Student: The target is an ATP/GTP-binding protein from Dietzia, possibly a single domain: MARGIASDAAATIGIEAIDIGIVPEDIEGRVGLVGMPVWMWVENPSPETIGPMQRVVTSGPVVVTLNATMLAVGWDMGDGGHQLCAGALAPYTPYTDVAGDSPSPTCGYRYSRSSLRQPGEKFEVTATSTWQVTWTATTPAGATGGVIPMARSSSTNIKVGENQVLVLPGRPGA

The starting binder is a nanobody, numbered sequentially: QVQLQESGGGLVQPGGSLRLSCAASGTTLAITIFGWYRQAPGKERELVASIFNEATIHYAESVEGRFTISRDNVKNTLYLQMNSLKPEDTAMYYCRDEASDSWGQGTQVTVSS

Computed backbone of the complex, before any changes:
Amino acid sequence: MARGIASDAAATIGIEAIDIGIVPEDIEGRVGLVGMPVWMWVENPSPETIGPMQRVVTSGPVVVTLNATMLAVGWDMGDGGHQLCAGALAPYTPYTDVAGDSPSPTCGYRYSRSSLRQPGEKFEVTATSTWQVTWTATTPAGATGGVIPMARSSSTNIKVGENQVLVLPGRPGA
Amino acid sequence: QVQLQESGGGLVQPGGSLRLSCAASGTTLAITIFGWYRQAPGKERELVASIFNEATIHYAESVEGRFTISRDNVKNTLYLQMNSLKPEDTAMYYCRDEASDSWGQGTQVTVSS
Repeated sequence: MARGIASDAAATIGIEAIDIGIVPEDIEGRVGLVGMPVWMWVENPSPETIGPMQRVVTSGPVVVTLNATMLAVGWDMGDGGHQLCAGALAPYTPYTDVAGDSPSPTCGYRYSRSSLRQPGEKFEVTATSTWQVTWTATTPAGATGGVIPMARSSSTNIKVGENQVLVLPGRPGA
Repeated sequence: QVQLQESGGGLVQPGGSLRLSCAASGTTLAITIFGWYRQAPGKERELVASIFNEATIHYAESVEGRFTISRDNVKNTLYLQMNSLKPEDTAMYYCRDEASDSWGQGTQVTVSS
């Protein structure tokens, strides 16, 4: 049963969710603003997070070869919006301070509302990498093969404040 | 939380057609890979078709040319058009969100004369 061997091997091939790169980061003192560009990328890319990977499994006379390829990263931005950043094996563009407030050339987003009404006052951003595992098998009866779709998800948070509007409260007597 | 609801199964004669639907919530078809799987009595659950986008579609060899997977990203609904049905296609059909490893409850397709 070459298909069963391929499925078991694919489940343990070592595909990992991406390490999320995002600005603004979910760290103290970092707050994005509505309408400002958000940058998303794969931090510290590796074969396990962006591929490619290969595995060969032998079970008696059956030899199965798997090739795992990452197709794209889908981003659920936590506000009902989403972004698909495509490009097989591409680590997207990391933000650097030189970019300033420029939009990402490869993978970005803009929020149209603040995260203040969300749990913890943050949007939860989920990155899902989509993989395709193709496999071939050599058996005594001949060659066979197939495809196994796979995906991995990781999450972070982003705090998005409102655009600055200077509104001084009418405090009596203060 | 991902929720998947299949519909459209039923009894059909050989050579007939059915269209399965999978309504999804808590997940976004436009950025996620989905699959249709089937399980006949006494058999392993097997992938029938998967779609990431219109350029990335896979079919099992046993259904290629007869089945068409598609999606409606506005309704967040996955479809399987099944034509030229054979008794071998009799199974419980499930949709699966590959990212969350979530399954629907299934819809029965029975092909018999």

Where do they meet?

Tutor: Mostly on the target's strands. Binder Ile31, in CDR1, lies against target Gly74, Trp75, Asp76, His82 and Leu84. Binder Phe52, in CDR2, covers target Leu71, Ala72, Leu84 and Thr130, while binder Ile33, Leu47, Ser50 and Glu98 surround target Pro149. None of these binders has been made or tested; all structures and outcomes are computed. Each mutant is compared with the parent sequence, the best design so far.

Student: How would affinity compare with I33L+H58L+E98N?

Tutor: It is predicted to be lower. Leu33 trades target Thr130 for Met150, and Asn98, in CDR3, only grazes Pro149. Leu58 reaches that proline, but binder Leu47 and Ser50 lose it, suggesting that the cluster around it is disturbed.

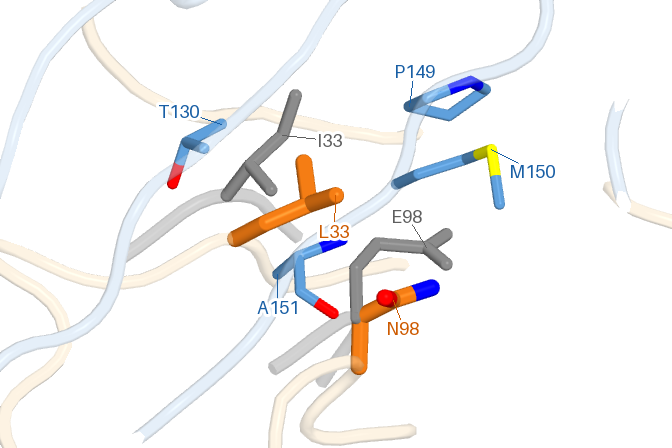
I33L and E98N near target Thr130, Pro149 and Met150, with old side chains gray, new ones orange and target residues blue. Here and below, any dashes link polar atoms that lie close in one sampled model; the text goes by what most predictions agree on, which may be fewer bonds.

Student: Does I31L+I33E+H58I hurt binding?

Tutor: Yes, predicted binding suffers badly, and no reliable complex emerges. Glu33 may put a charge against target Pro149, whose nonpolar ring cannot compensate for it, and Leu31 may fit differently from isoleucine.

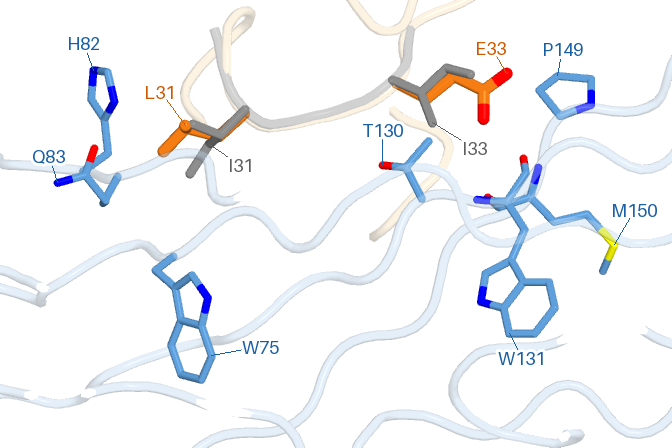
I31L and I33E overlaid on the parent's pose, near target Trp75, His82 and Pro149.

Student: Is I33L+F52N+A99V going to bind worse?

Tutor: Yes, far worse in the prediction, with no dependable placement. Small, polar Asn52 probably cannot cover target Leu71, Ala72 and Leu84 as phenylalanine does, though either companion replacement could contribute.

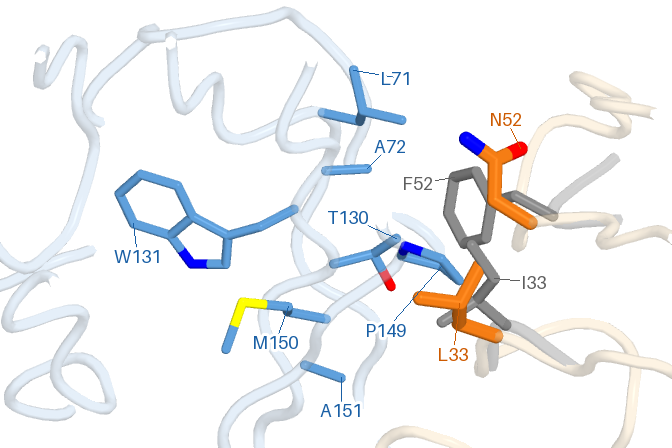
F52N and I33L overlaid on the parent's pose, near target Leu71, Ala72 and Pro149.

Student: F52Y+E98I+A99Q: good idea or bad?

Tutor: Bad; modelled binding drops sharply. Ile98 adds target Met150 and Gln99 hydrogen-bonds to target Ser153, but Tyr52 loses Leu71 and binder Ser50 leaves Pro149. Tyrosine's hydroxyl may be awkward on this largely nonpolar patch, and new contacts elsewhere do not guarantee a gain.

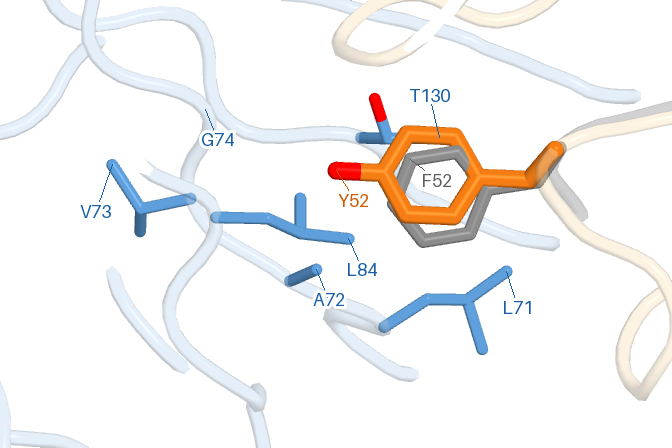
F52Y beside target Leu71, Ala72, Leu84 and Thr130.

Student: How would L29I+I57T+H58N change the interaction?

Tutor: It is expected to strengthen it, so this becomes the parent sequence. Asn58 touches target Val147 just as histidine does, and positions 29 and 57 make no lasting target contact before or after. The contacts don't explain the gain.

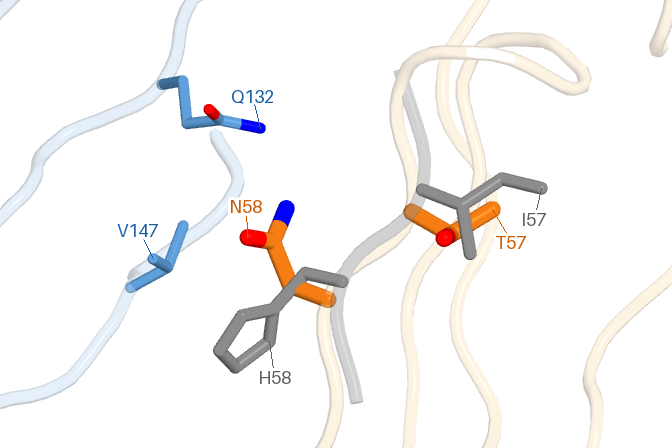
H58N and I57T with target Gln132 and Val147.

Student: Is F52M+N58Y+E98M favourable or unfavourable?

Tutor: Strongly unfavourable by prediction, leaving the binding mode uncertain. Flexible Met52 lacks the flat ring that covers target Leu71 and Ala72, and Tyr58 may be too bulky beside target Val147.

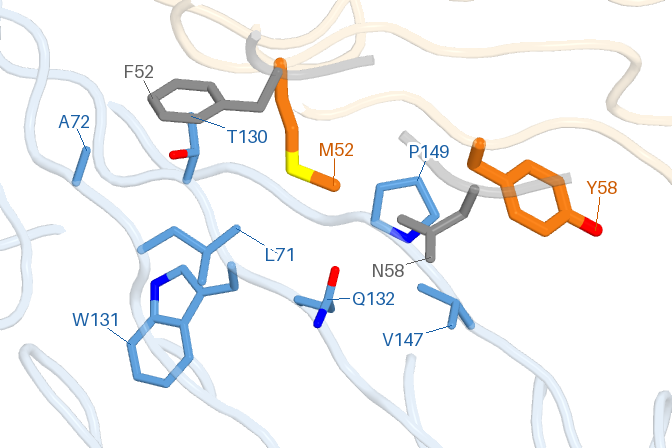
F52M and N58Y near target Leu71, Ala72 and Val147.

Student: Imagine the parent sequence with I31F+T32N+N58D. How does affinity compare?

Tutor: Computed affinity is much lower, without a trustworthy pose. Ile31 sits close against target Gly74 and Trp75, where phenylalanine may not fit. Asp58 also brings a charge toward nonpolar target Val147.

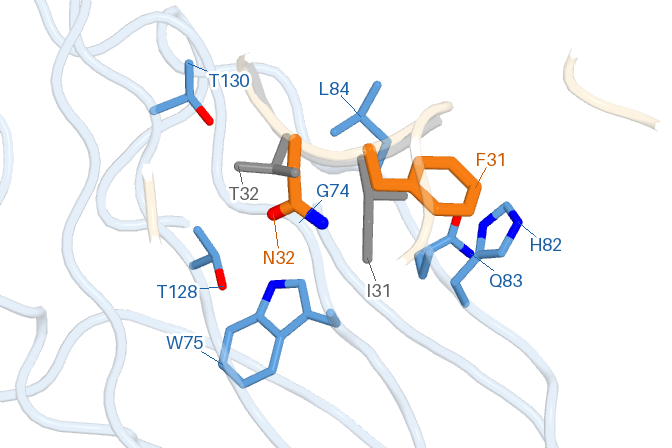
I31F and T32N overlaid on the parent's pose, near target Gly74, Trp75 and Thr130.

Student: Would T28A+F52M+T56V hurt?

Tutor: Yes, the predicted loss is large. Ala28 keeps target His82, and Val56 still only brushes the target. Met52 keeps Leu71 but exchanges Ala72, Leu84 and Thr130 for Gln132 and Pro149, while binder Glu98 loses Pro149. The missing ring is a plausible cause.

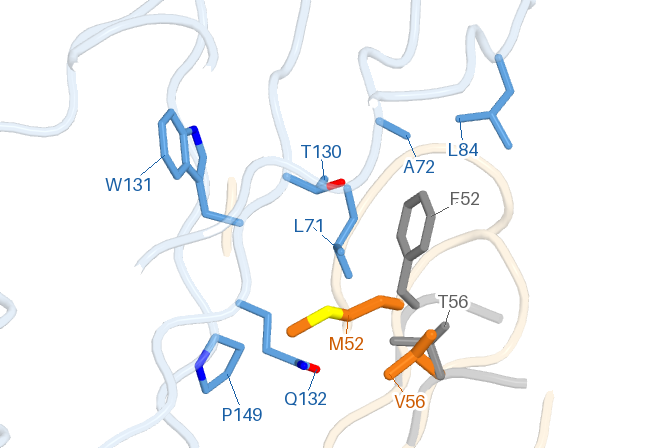
F52M and T56V near target Leu71, Gln132 and Pro149.

Student: Will I33G+E98L+A99V bind worse?

Tutor: Yes, it is modelled as far worse, with no convincing arrangement. Glycine removes the side chain that touches target Thr130 and Pro149, probably leaving a gap and loosening CDR1. The added nonpolar bulk in CDR3 does not rescue it.

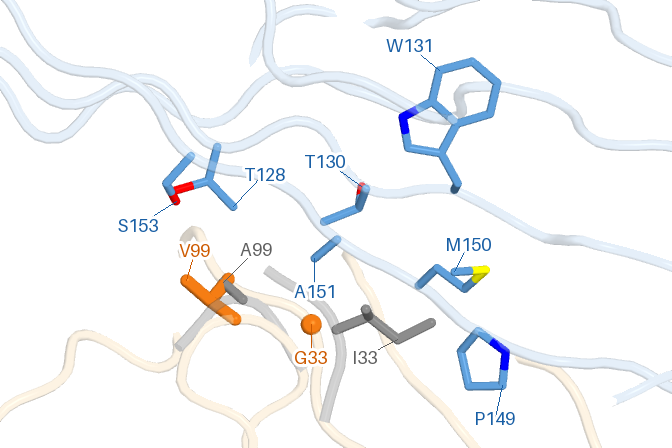
I33G and A99V near target Thr130, Pro149 and Ser153.

Student: Good idea or bad: I33V+E54L+T56I?

Tutor: Good; predicted affinity rises, and all three enter the parent sequence. Val33 keeps target Thr130 while releasing Pro149. Leu54 reaches target Ala72 and Leu84, where glutamate has no steady contact, and Ile56 settles against target Leu71. Binder Phe52 shifts from Ala72 and Leu84 toward Gln132 and Pro149. Wider coverage of the nonpolar patch may explain the gain, though no replacement is isolated.

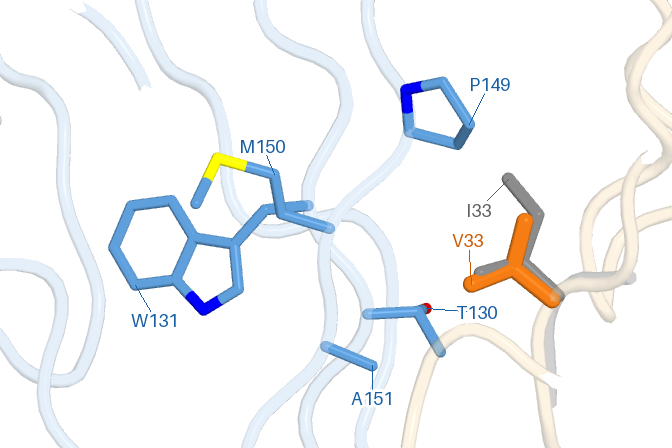
I33V near target Thr130, Trp131 and Pro149.

Student: What would T28I+N53P+A55G do to the interaction?

Tutor: Strengthen it, according to the prediction, so these carry forward too. Ile28 adds target Asp76 to its His82 contact. Pro53 gives up asparagine's hydrogen bond to target Thr130 but still touches Thr130 and Leu84, and takes over Ala72 from binder Leu54. Binder Ile31 regains Leu84, lost in the previous step. Gly55 stays off the target; proline's rigidity and glycine's backbone freedom may together suit the CDR2 turn.

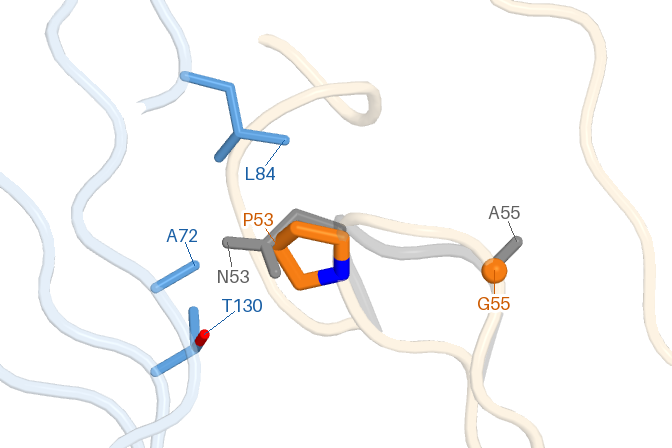
N53P and A55G with target Ala72, Leu84 and Thr130.

Student: Is A30M+V33Q+S50M favourable?

Tutor: It is predicted to be very unfavourable. Met30, like alanine, only skims the target. Gln33 gains Pro149 and a hydrogen bond to the target's Met150 backbone, and Met50 keeps Pro149. However, binder Leu47 loses Pro149, Phe52 loses Trp131 and Pro53 loses Ala72. The longer side chains may push their neighbours away.

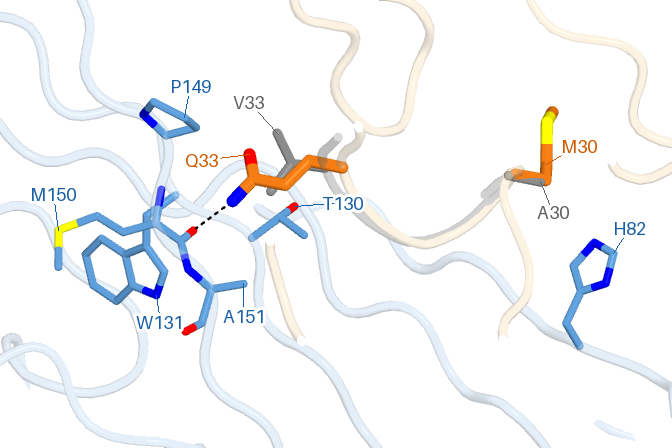
V33Q and A30M near target His82, Pro149 and Met150.

Student: How does V33L+S50L+F52T compare in affinity?

Tutor: Far lower, as computed. Leu33 leaves target Thr130 for Pro149, Met150 and Ala151. Thr52 touches only Thr130, abandoning the ring's contacts with Leu71, Trp131, Gln132 and Pro149. Leu50 holds Pro149 while binder Leu47 again loses it, consistent with crowding.

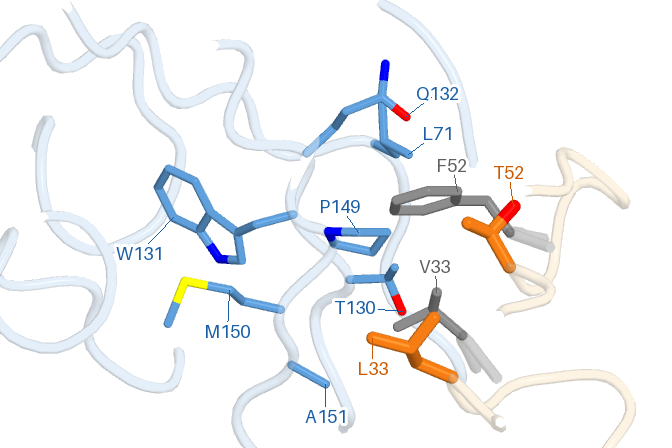
F52T and V33L near target Leu71, Thr130 and Pro149.

Student: Does V33Q+P53T+E98F harm binding?

Tutor: Yes, severely in the prediction, and the nanobody finds no clear position. Thr53 removes the rigid ring lying against target Ala72, Leu84 and Thr130, while Gln33 and Phe98 may overfill the space around target Pro149.

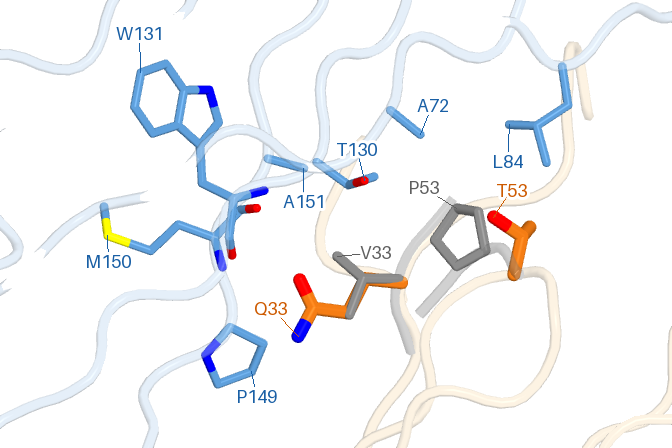
V33Q and P53T overlaid on the parent's pose, near target Leu84, Thr130 and Pro149.

Student: Is I31K+T32P+L54R going to bind worse?

Tutor: Yes, it is expected to bind much worse, and no credible complex forms. Ile31 and Leu54 both touch target Leu84, so two positive charges replace its nonpolar partners. Target Asp76 apparently cannot make up for that, and Pro32 may also distort CDR1.

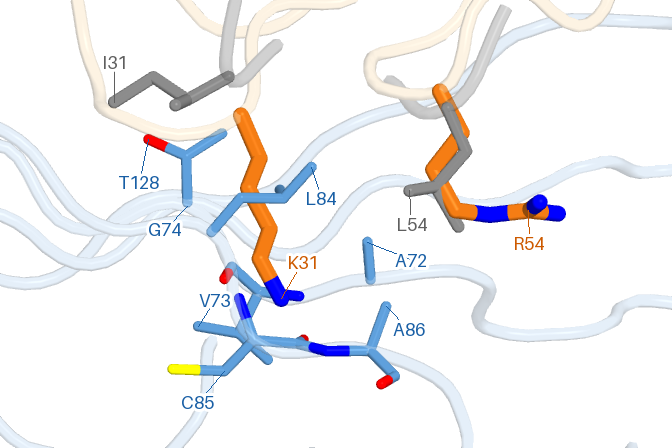
I31K and L54R overlaid on the parent's pose, near target Gly74, Leu84 and Ala86.

Student: And I31T+S50R+A99S, good or bad?

Tutor: Bad; predicted binding falls steeply. Smaller Thr31 keeps target Gly74, Trp75 and His82 but loses Asp76 and Leu84. Arg50 has no stable target contact, where serine touches Pro149. The whole binder shifts, and its Val33, Leu47 and Phe52 lose Thr130, Pro149 and Leu71 respectively. Arginine may simply be too large here.

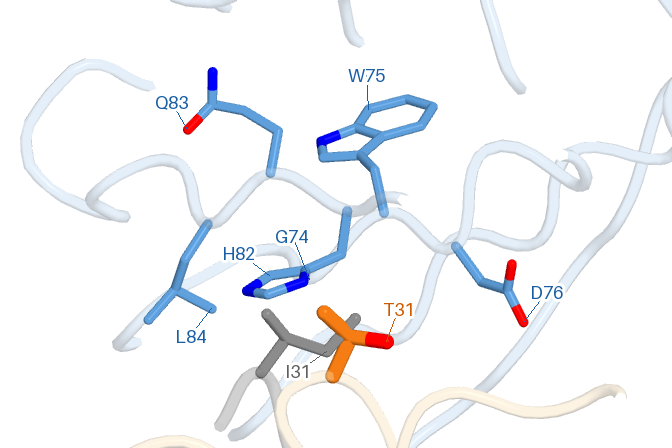
I31T beside target Gly74, Trp75, Asp76, His82 and Leu84.

Student: How would A30G+F34M+D101E affect the interaction?

Tutor: Predicted binding is about unchanged, so the parent sequence stays. Gly30 loses only faint contacts with target His82 and Leu84, and positions 34 and 101 have no steady target contact either way, which may explain the tolerance.

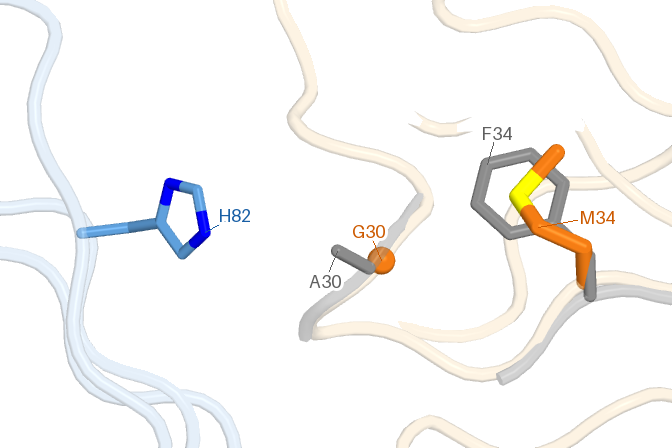
A30G and F34M with target His82.

Student: Which design comes out best overall?

Tutor: The one carrying T28I+L29I+I33V+N53P+E54L+A55G+T56I+I57T+H58N. It is predicted to bind far better than the start, with a confidently modelled interface: QVQLQESGGGLVQPGGSLRLSCAASGTIIAITVFGWYRQAPGKERELVASIFPLGITNYAESVEGRFTISRDNVKNTLYLQMNSLKPEDTAMYYCRDEASDSWGQGTQVTVSS

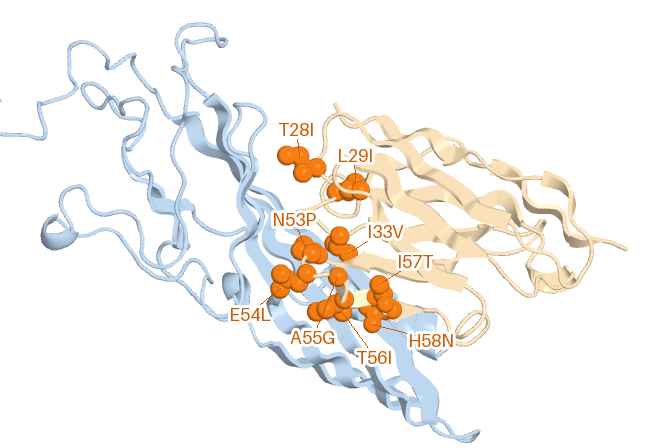
The whole final complex, with the target pale blue, the binder pale orange and side chains that differ from the start as orange spheres.

Student: So what does this target want from a binder?

Tutor: The predictions favour closely fitted, mostly nonpolar side chains, though every mutant combines replacements, so individual preferences are inferences. In CDR1, they favour Ile31 against the target's Gly74 to Asp76 stretch, His82 and Leu84, with Ile28 alongside and a compact, beta-branched residue such as Val33 on target Thr130.

In CDR2, they favour Phe52 across target Leu71, Trp131, Gln132 and Pro149, with Pro53 and Leu54 covering Ala72, Leu84 and Ala86 between them. Asn58 supplies a polar contact, hydrogen-bonding to target Gln132 in the final model while touching Val147. Around target Pro149, they favour keeping binder Leu47, small Ser50 and Glu98.

Avoid charges at binder positions 31, 33 and 54, bulk at 50, and longer side chains or glycine at 33. Every mutant that replaces Ile31, Ser50, Phe52 or Glu98 is predicted to bind worse, even some that gain a hydrogen bond.